# Reading a helical patch on RadC, mutation by mutation

The surface our binder covers lies mostly on two helices of the DNA repair protein RadC from Natrinema altunense. Valines, leucines and an isoleucine give it a greasy character, with an arginine on one helix and glutamates on the other. A 91-residue minibinder meets this patch with its first and third helices.

The target sequence, which may be one domain of the protein: MNLSYSEIDEKLTSPSDVKSRYNHLKEKPKEYFYAVFLRADNSVIGDKLIGAGDPSNVATDIGDIVRTASVTNAQAVILVHNHPSLKSGATEADVEVTKEVEEVLQLLGIDLLDHLIIAEPVYSMKQHGDL

The starting binder: MKKKKKKKSKKKKKKKLKKHKKKLAKLMLKLALSGGGDEDAYQVQKYIDEIDKLDPEEKEILQKFFRKLIKILFPEFSEKSFKKLVKKAKK

Structure prediction before any mutation:
């Protein structure tokens, strides 16, 4: 379990906040998929690298998101990943993974607030109605 | 009237299914976090037995969701091996 705790009461209340935290992923040569675990006031408990490479590998790691959210007592989750091509927009795989995570989290009383795709420009699935 | 009855029945059925999905998800997550404790496994098996008593449409939907949860929470198990594991638990 490689949960990275936040040092400070950092809050993620907008796509701009997430962009500020994760924009460095634009420079990565492959996809890196993070889950960010939040308190009820949207302060960050921590984040976790869920997977790298193929979005289907992230689908097999949904259990890790759910288990980590439960053990940290997270009230909300944000998903973040980059497109190495910098192509903005959600793929079918991105939408499928996001719907699966949201369905399970919602049944457990945990909100999936957004899924941000780090690209040019950064793409909020919530703002575009994909979530 | 016929149209209104059908819509009301569909809404009630959808609400019932959501309640079952929520209960199943909570039971299976508790089992996963406990490392497979006998009491938690017994509660899962008991609930699977309740699902088997539902009408065929509801049963099929919930069994599909159950298989999805096994894949998510217990990826080392097939549906068959998971059912065998929880069936042997006793309280």
């Amino acid at each position: 379990m490689n949960l990275s705790y936040s040092e400070i009461d950092e809050k993620l209340t907008s796509p701009s906040d997430v962009k500020s935290r994760y924009n460095h992923l634009k420079e990565k040569p492959k996809e890196y998929f993070y889950a960010v675990f939040l308190r009820a006031d949207n302060s960050v408990i921590g984040d976790k690298l869920i997977g790298a490479g193929d979005p289907s590998n992230v689908a097999t790691d949904i259990g890790d998101i759910v288990r980590t959210a439960s053990v940290t007592n997270a009230q909300a989750v944000i998903l973040v990943h980059n497109h190495p091509s910098l192509k903005s927009g959600a793929t079918e795989a991105d939408v499928e993974v996001t719907k699966e995570v949201e369905e399970v989290l919602q049944l457990l009383g945990i909100d999936l607030l957004d899924h941000l795709i780090i690209a040019e420009p950064v793409y909020s699935m919530k703002q575009h109605g994909d979530l | 009237m016929k149209k209104k009855k059908k819509k009301k029945s569909k809404k009630k059925k959808k609400k019932k299914l959501k309640k079952h999905k929520k209960k199943l998800a909570k039971l299976m997550l508790k089992l996963a976090l406990s490392g497979g404790g006998d009491e938690d496994a017994y509660q899962v098996q008991k609930y699977i037995d309740e699902i088997d008593k539902l009408d065929p449409e509801e049963k099929e939907i919930l069994q599909k969701f159950f298989r999805k949860l096994i894949k998510i929470l217990f990826p080392e198990f097939s549906e068959k091996s998971f059912k065998k594991l929880v069936k042997k638990a006793k309280k």

Every structure and binding change here comes from a computer model, with nothing measured at the bench. A script picks the mutations, always in the binder, and each variant is built from and compared with the best design so far, called the template.

## 1. What does Lys22→Asp + Leu29→Asn do?

Both positions are on binder helix 1. Lys22 rests against the target's Leu107, and Leu29 against its Val66 and Leu108.

Prediction: The pair is expected to hurt, and the model cannot place the variant reliably. Short polar side chains probably cover these greasy residues poorly, though either mutation could be responsible.

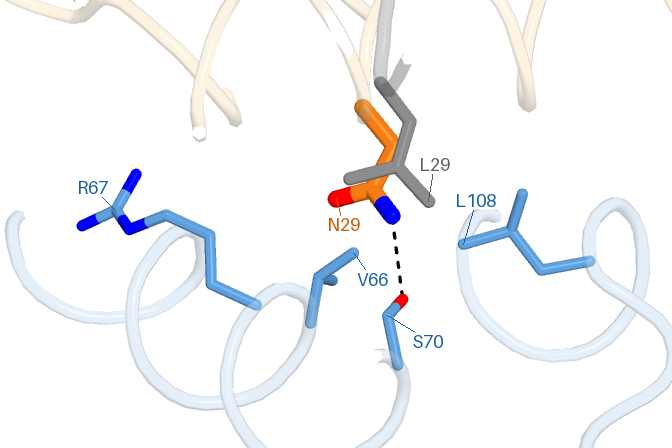
Leu29→Asn beside target Val66, Arg67, Ser70 and Leu108, with the old side chain gray, the new one orange and target residues blue. Only one of the repeated predictions is pictured each time, with dashes for its possible hydrogen bonds; the text counts only contacts that most of the models share.

## 2. How does Lys19→Arg fare?

Lys19, also on helix 1, has no consistent contact with the target.

Prediction: Binding should stay about the same. Arginine keeps the positive charge and finds no lasting partner either, so the starting design remains the template.

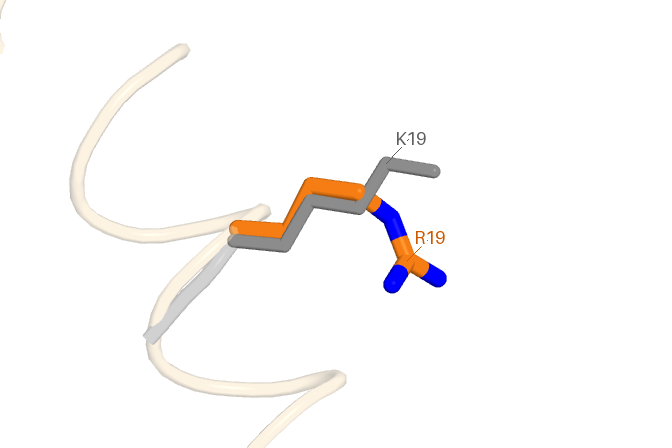
Lys19→Arg, with no target residue near enough to draw.

## 3. What comes of Ile72→Met + Leu73→Glu?

On binder helix 3, Ile72 sits against the target's Ile62, while Leu73 only grazes its Val66 and Arg67.

Prediction: This combination is expected to hurt. No dependable binding mode emerges. Methionine preserves the hydrophobic character, so the new charge beside a greasy surface is the likelier culprit, but this variant cannot separate the two.

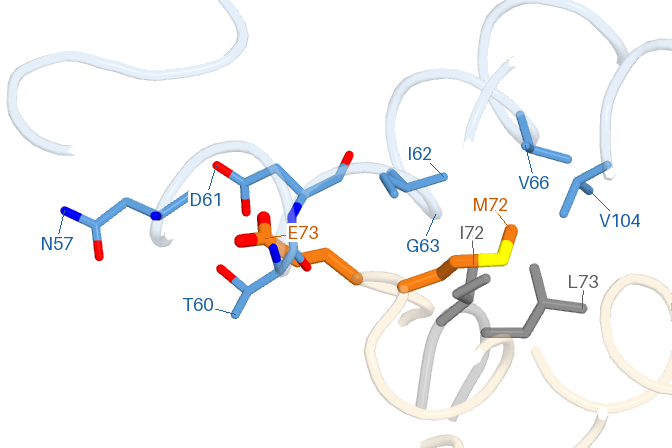
Ile72→Met + Leu73→Glu overlaid on the template's pose, near target Asp61, Ile62, Gly63, Val66 and Val104.

## 4. What is the effect of Lys26→Val + Leu69→Thr?

Lys26 on helix 1 brushes the target's Leu107 and Leu108. Leu69 on helix 3 makes no regular contact.

Prediction: Little change is expected, and the template stays. Val26 skims target Leu108, and Thr69 finds no steady partner. Elsewhere, binder Leu29 reaches target Arg67, while binder Leu73 packs against target Val66 and hydrogen-bonds to Arg67 through its backbone. Binder Lys21 loses its salt bridge to target Glu103, so gains and losses may cancel.

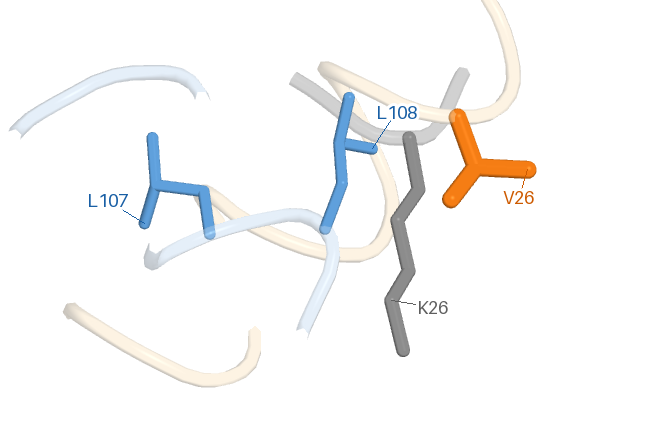
Lys26→Val next to target Leu107 and Leu108.

## 5. What happens with Ala32→Ser?

Ala32 lies on helix 1, without a stable target contact.

Prediction: The mutation is expected to help greatly, and this variant becomes the template. Ser32 hydrogen-bonds to the target's Arg67, which also gains packing from binder Leu29 and a hydrogen bond from the backbone of binder Leu73. Those last contacts appeared in variant 4 without a net benefit, which points to the serine's own bond. Its hydroxyl offers arginine a partner while adding very little bulk.

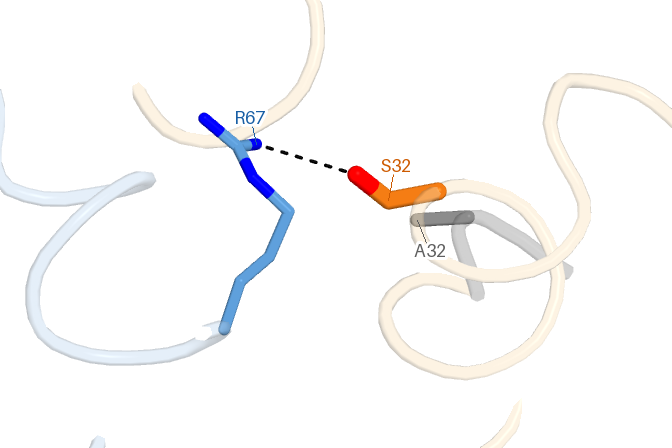
Ala32→Ser with target Arg67.

## 6. Where does Leu33→Tyr lead?

In the new template, Leu33 on helix 1 lies against the target's Arg67 and Val71.

Prediction: Tyrosine is expected to hurt badly. It packs against target Arg67, Ser70 and Val71 and hydrogen-bonds to the backbone of Arg67 and Val71, yet binder Ser32 loses its bond to Arg67. The larger ring may disturb that arrangement, a reminder that extra contacts need not make a better interface.

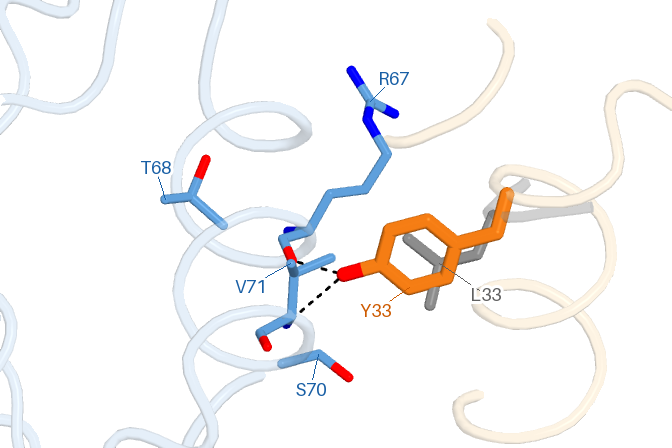
Leu33→Tyr among target Arg67, Thr68, Ser70 and Val71.

## 7. What about Leu33→Gln + Ile72→Gln?

Leu33 covers the target's Arg67 and Val71, and Ile72 now touches its Ile62 and Glu100.

Prediction: These mutations are expected to hurt severely, leaving the binder's position uncertain. Glutamine puts a polar amide at each of these hydrophobic contacts, and shedding its water there is probably costly. How the damage divides between them is unknown.

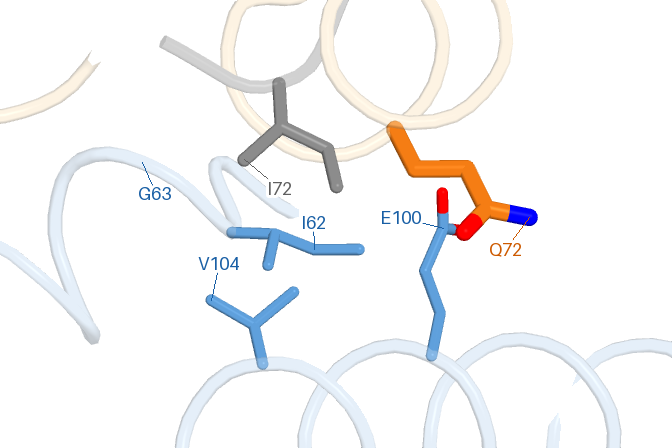
Ile72→Gln superimposed on the template's pose, with target Ile62, Gly63, Glu100 and Val104.

## 8. How does Lys21→Ala + Leu33→Tyr play out?

Lys21 on helix 1 leans on the target's Leu107, and Leu33 on its Arg67 and Val71.

Prediction: Expect this pair to hurt a great deal. The model settles on no trustworthy complex. Tyr33 was already damaging alone, so it may be explanation enough, and the cost of trimming Lys21 remains unclear.

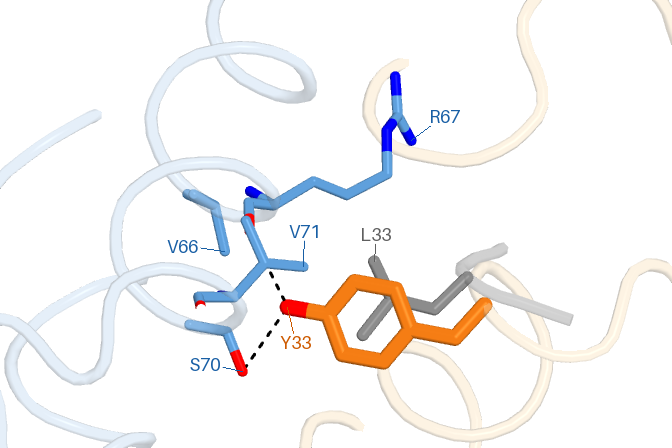
Leu33→Tyr alongside target Val66, Arg67, Ser70 and Val71.

## 9. What does Lys22→Tyr + Ser32→Tyr bring?

Lys22 contacts the target's Leu107, while Ser32 hydrogen-bonds to its Arg67.

Prediction: The two tyrosines are expected to hurt substantially, with no convincing docking. Tyrosine keeps a hydroxyl at position 32 but holds it much farther from the backbone, plausibly out of place for the arginine. Tyr22 could also contribute.

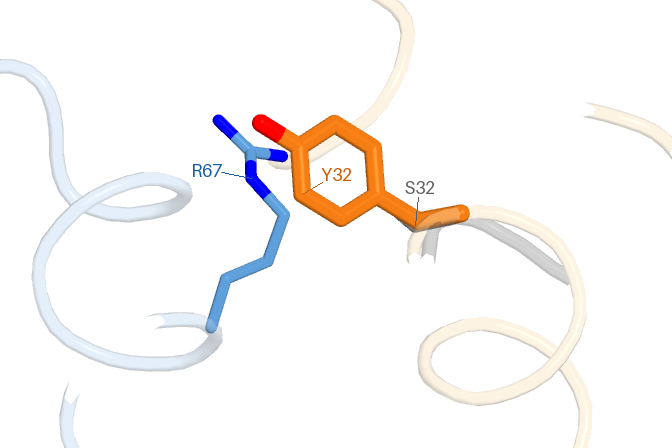
Ser32→Tyr laid over the template's pose, beside target Arg67.

## 10. What follows from Lys21→Val + Ile72→Tyr?

Lys21 packs against the target's Leu107, and Ile72 against its Ile62 and Glu100.

Prediction: Here the change is expected to hurt heavily. The binder has no well-defined placement. A rigid ring may fit poorly at position 72, or valine may be too short to stand in for Lys21.

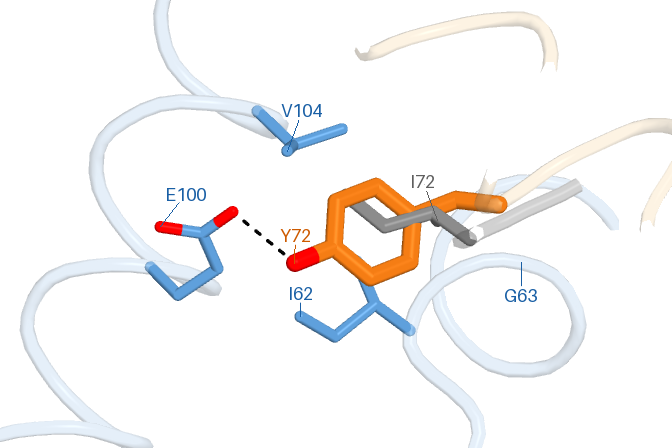
Ile72→Tyr near target Ile62, Gly63, Glu100 and Val104.

## 11. What does Ile72→Met do alone?

Ile72 spans the target's two helices, touching Ile62 on one and Glu100 on the other.

Prediction: Methionine is expected to help, and it joins Ser32 in the template. Met72 retains the old contacts and adds target Val104. Binder Phe65 also picks up target Glu103, and binder Leu73 settles against target Gly63. A longer, flexible hydrophobic chain seems to fill this space better. That casts more suspicion on Glu73 in variant 3, although the template was different then.

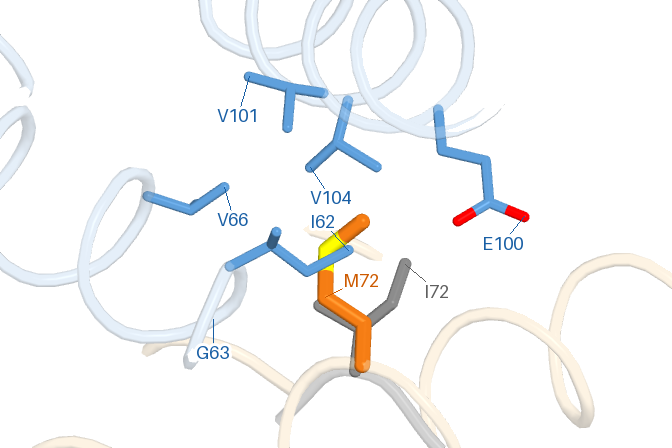
Ile72→Met amid target Ile62, Gly63, Val66, Glu100, Val101 and Val104.

## 12. How does Leu33→Glu turn out?

Leu33 still rests on the target's Arg67 and Val71.

Prediction: Glutamate is expected to hurt sharply, and the modelled pose becomes unreliable. An acid near arginine sounds attractive, but leucine's cover of Val71 and the arginine's hydrocarbon stem apparently matters more than a possible salt bridge.

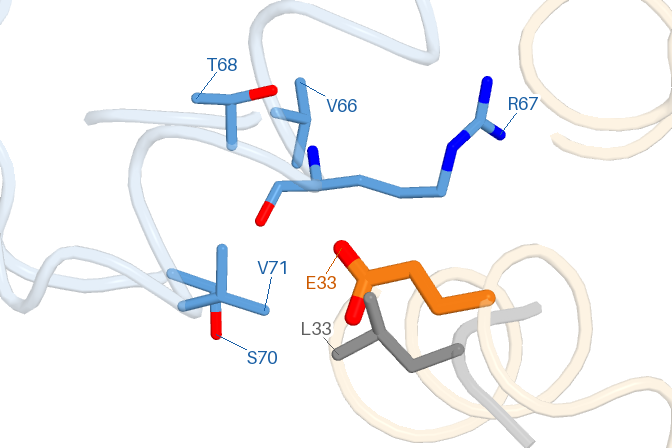
Leu33→Glu mapped onto the template's pose, near target Val66, Arg67, Ser70 and Val71.

## 13. What changes with Leu29→Phe?

Leu29 nestles among the target's Val66, Arg67 and Leu108.

Prediction: The swap is expected to hurt a lot. No credible binding geometry is found. Phenylalanine is hydrophobic too, so its size and flat shape are the likely problem. Together with variant 1, this suggests a snug site suited to leucine.

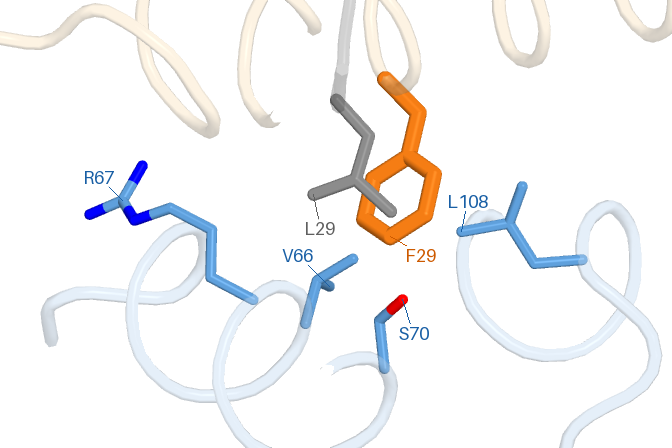
Leu29→Phe facing target Val66, Arg67, Ser70 and Leu108.

## 14. How does Leu73→Met compare?

Leu73 lies against the target's Gly63, where the lack of a side chain allows a close approach.

Prediction: This mutation is expected to hurt. Met73 makes only glancing contact with target Gly63, Val66, Arg67 and Val104, and binder Leu33 loses its hold on target Val71. Branched leucine may seat this helix more firmly, even though methionine suits the position next door.

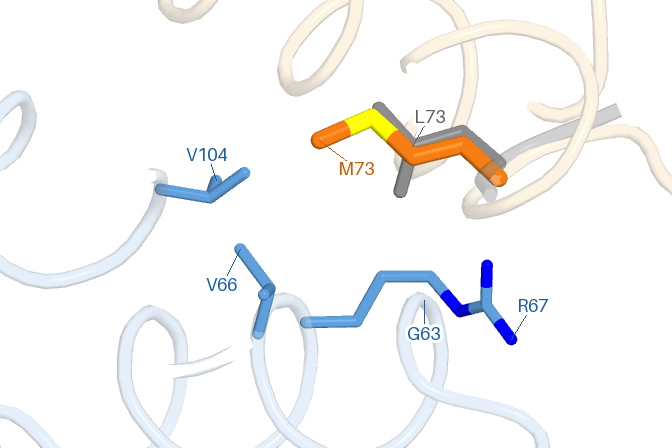
Leu73→Met close to target Gly63, Val66, Arg67 and Val104.

## 15. What results from Ala25→Thr?

Ala25 on helix 1 has no persistent contact with the target.

Prediction: The expected effect is neutral, so alanine stays. Thr25 does reach the target's Leu108, and the contacts do not explain why this brings no gain.

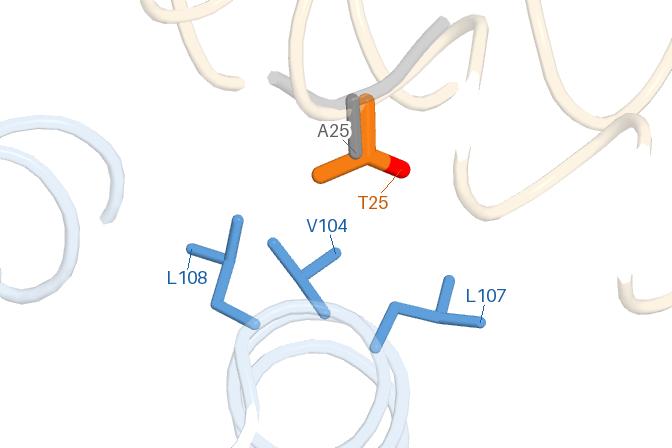
Ala25→Thr by target Val104, Leu107 and Leu108.

## 16. What does Ser32→Gln + Leu33→Arg produce?

Ser32 hydrogen-bonds to the target's Arg67, while Leu33 packs against that residue and Val71.

Prediction: Together they are expected to hurt considerably, and the model is unsure where the binder sits. Glutamine may be too long to reproduce serine's bond, and Arg33 brings positive charge toward the target's own arginine. Either could be enough.

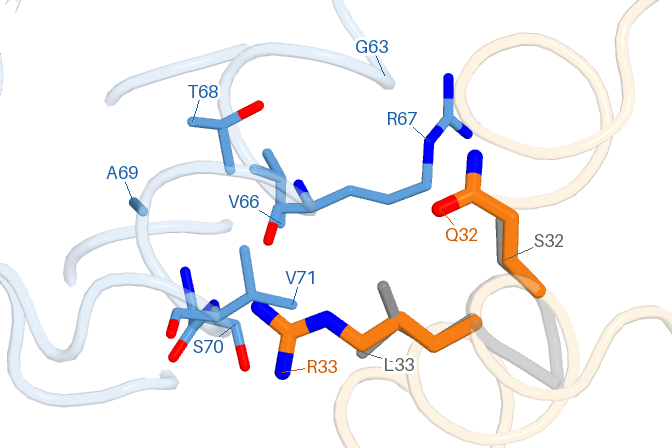
Ser32→Gln + Leu33→Arg aligned to the template's pose, near target Val66, Arg67, Ser70 and Val71.

## 17. What is the outcome of Lys26→Glu + Lys68→Met?

Lys26 just skims the target's Leu108. Lys68, on helix 3, forms a salt bridge with its Glu103.

Prediction: The pair is expected to help, and both mutations are kept. Glu26 remains marginal at target Leu108. Met68 trades the salt bridge for packing against target Glu100 and Val104, and binder Met72 extends to target Val101. Hydrophobic cover may be worth more here than the charge pair. However, Glu26 could also benefit a lysine-rich helix, and neither mutation is tested alone.

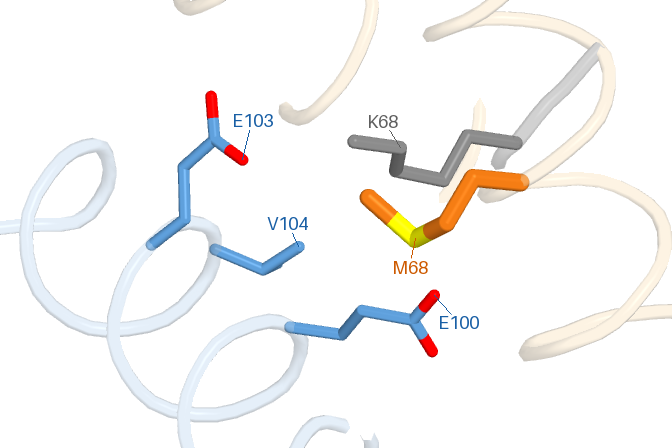
Lys68→Met with target Glu100, Glu103 and Val104.

## The design that emerges

Variant 17 is the best overall, carrying Lys26→Glu + Ala32→Ser + Lys68→Met + Ile72→Met. It is predicted to bind far better than the start, with a confidently modelled interface.

Its sequence: MKKKKKKKSKKKKKKKLKKHKKKLAELMLKLSLSGGGDEDAYQVQKYIDEIDKLDPEEKEILQKFFRMLIKMLFPEFSEKSFKKLVKKAKK

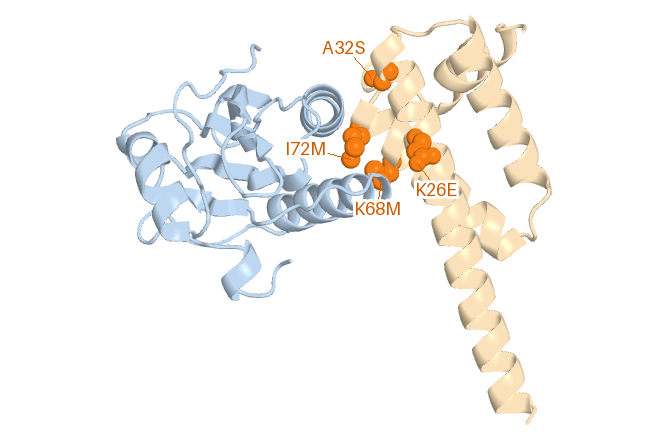
The whole final complex, with the target pale blue, the binder pale orange and side chains that differ from the start as orange spheres.

## What this surface wants

On binder helix 1, the predictions favor a small hydrogen-bonding serine at 32 for target Arg67, flanked by leucines. Leu29 covers target Val66, Arg67 and Leu108, and Leu33 covers target Arg67 and Val71. Binder Lys21 and Lys22 lie against target Leu107, with Lys21 also pairing with target Glu103, though neither lysine is tested by itself.

On helix 3, they favor nonpolar side chains. Flexible Met72 reaches target Ile62, Glu100, Val101 and Val104, while its backbone hydrogen-bonds with that of target Gly63. Binder Leu73 fits against the same glycine. Binder Met68 and Leu69 add cover over target Val104, and binder Phe65 meets target Glu103 and Leu107.

The predictions argue against aromatic rings at binder positions 29 and 33, glutamate at 33 and methionine at 73. Evidence from paired mutations also cautions against long side chains at 32 and polar replacements at 29, 33, 72 and 73. The changes tried at 19 and 25 make little difference. Overall, the models favor closely fitted hydrophobic packing around a well-placed hydrogen bond to the target's Arg67.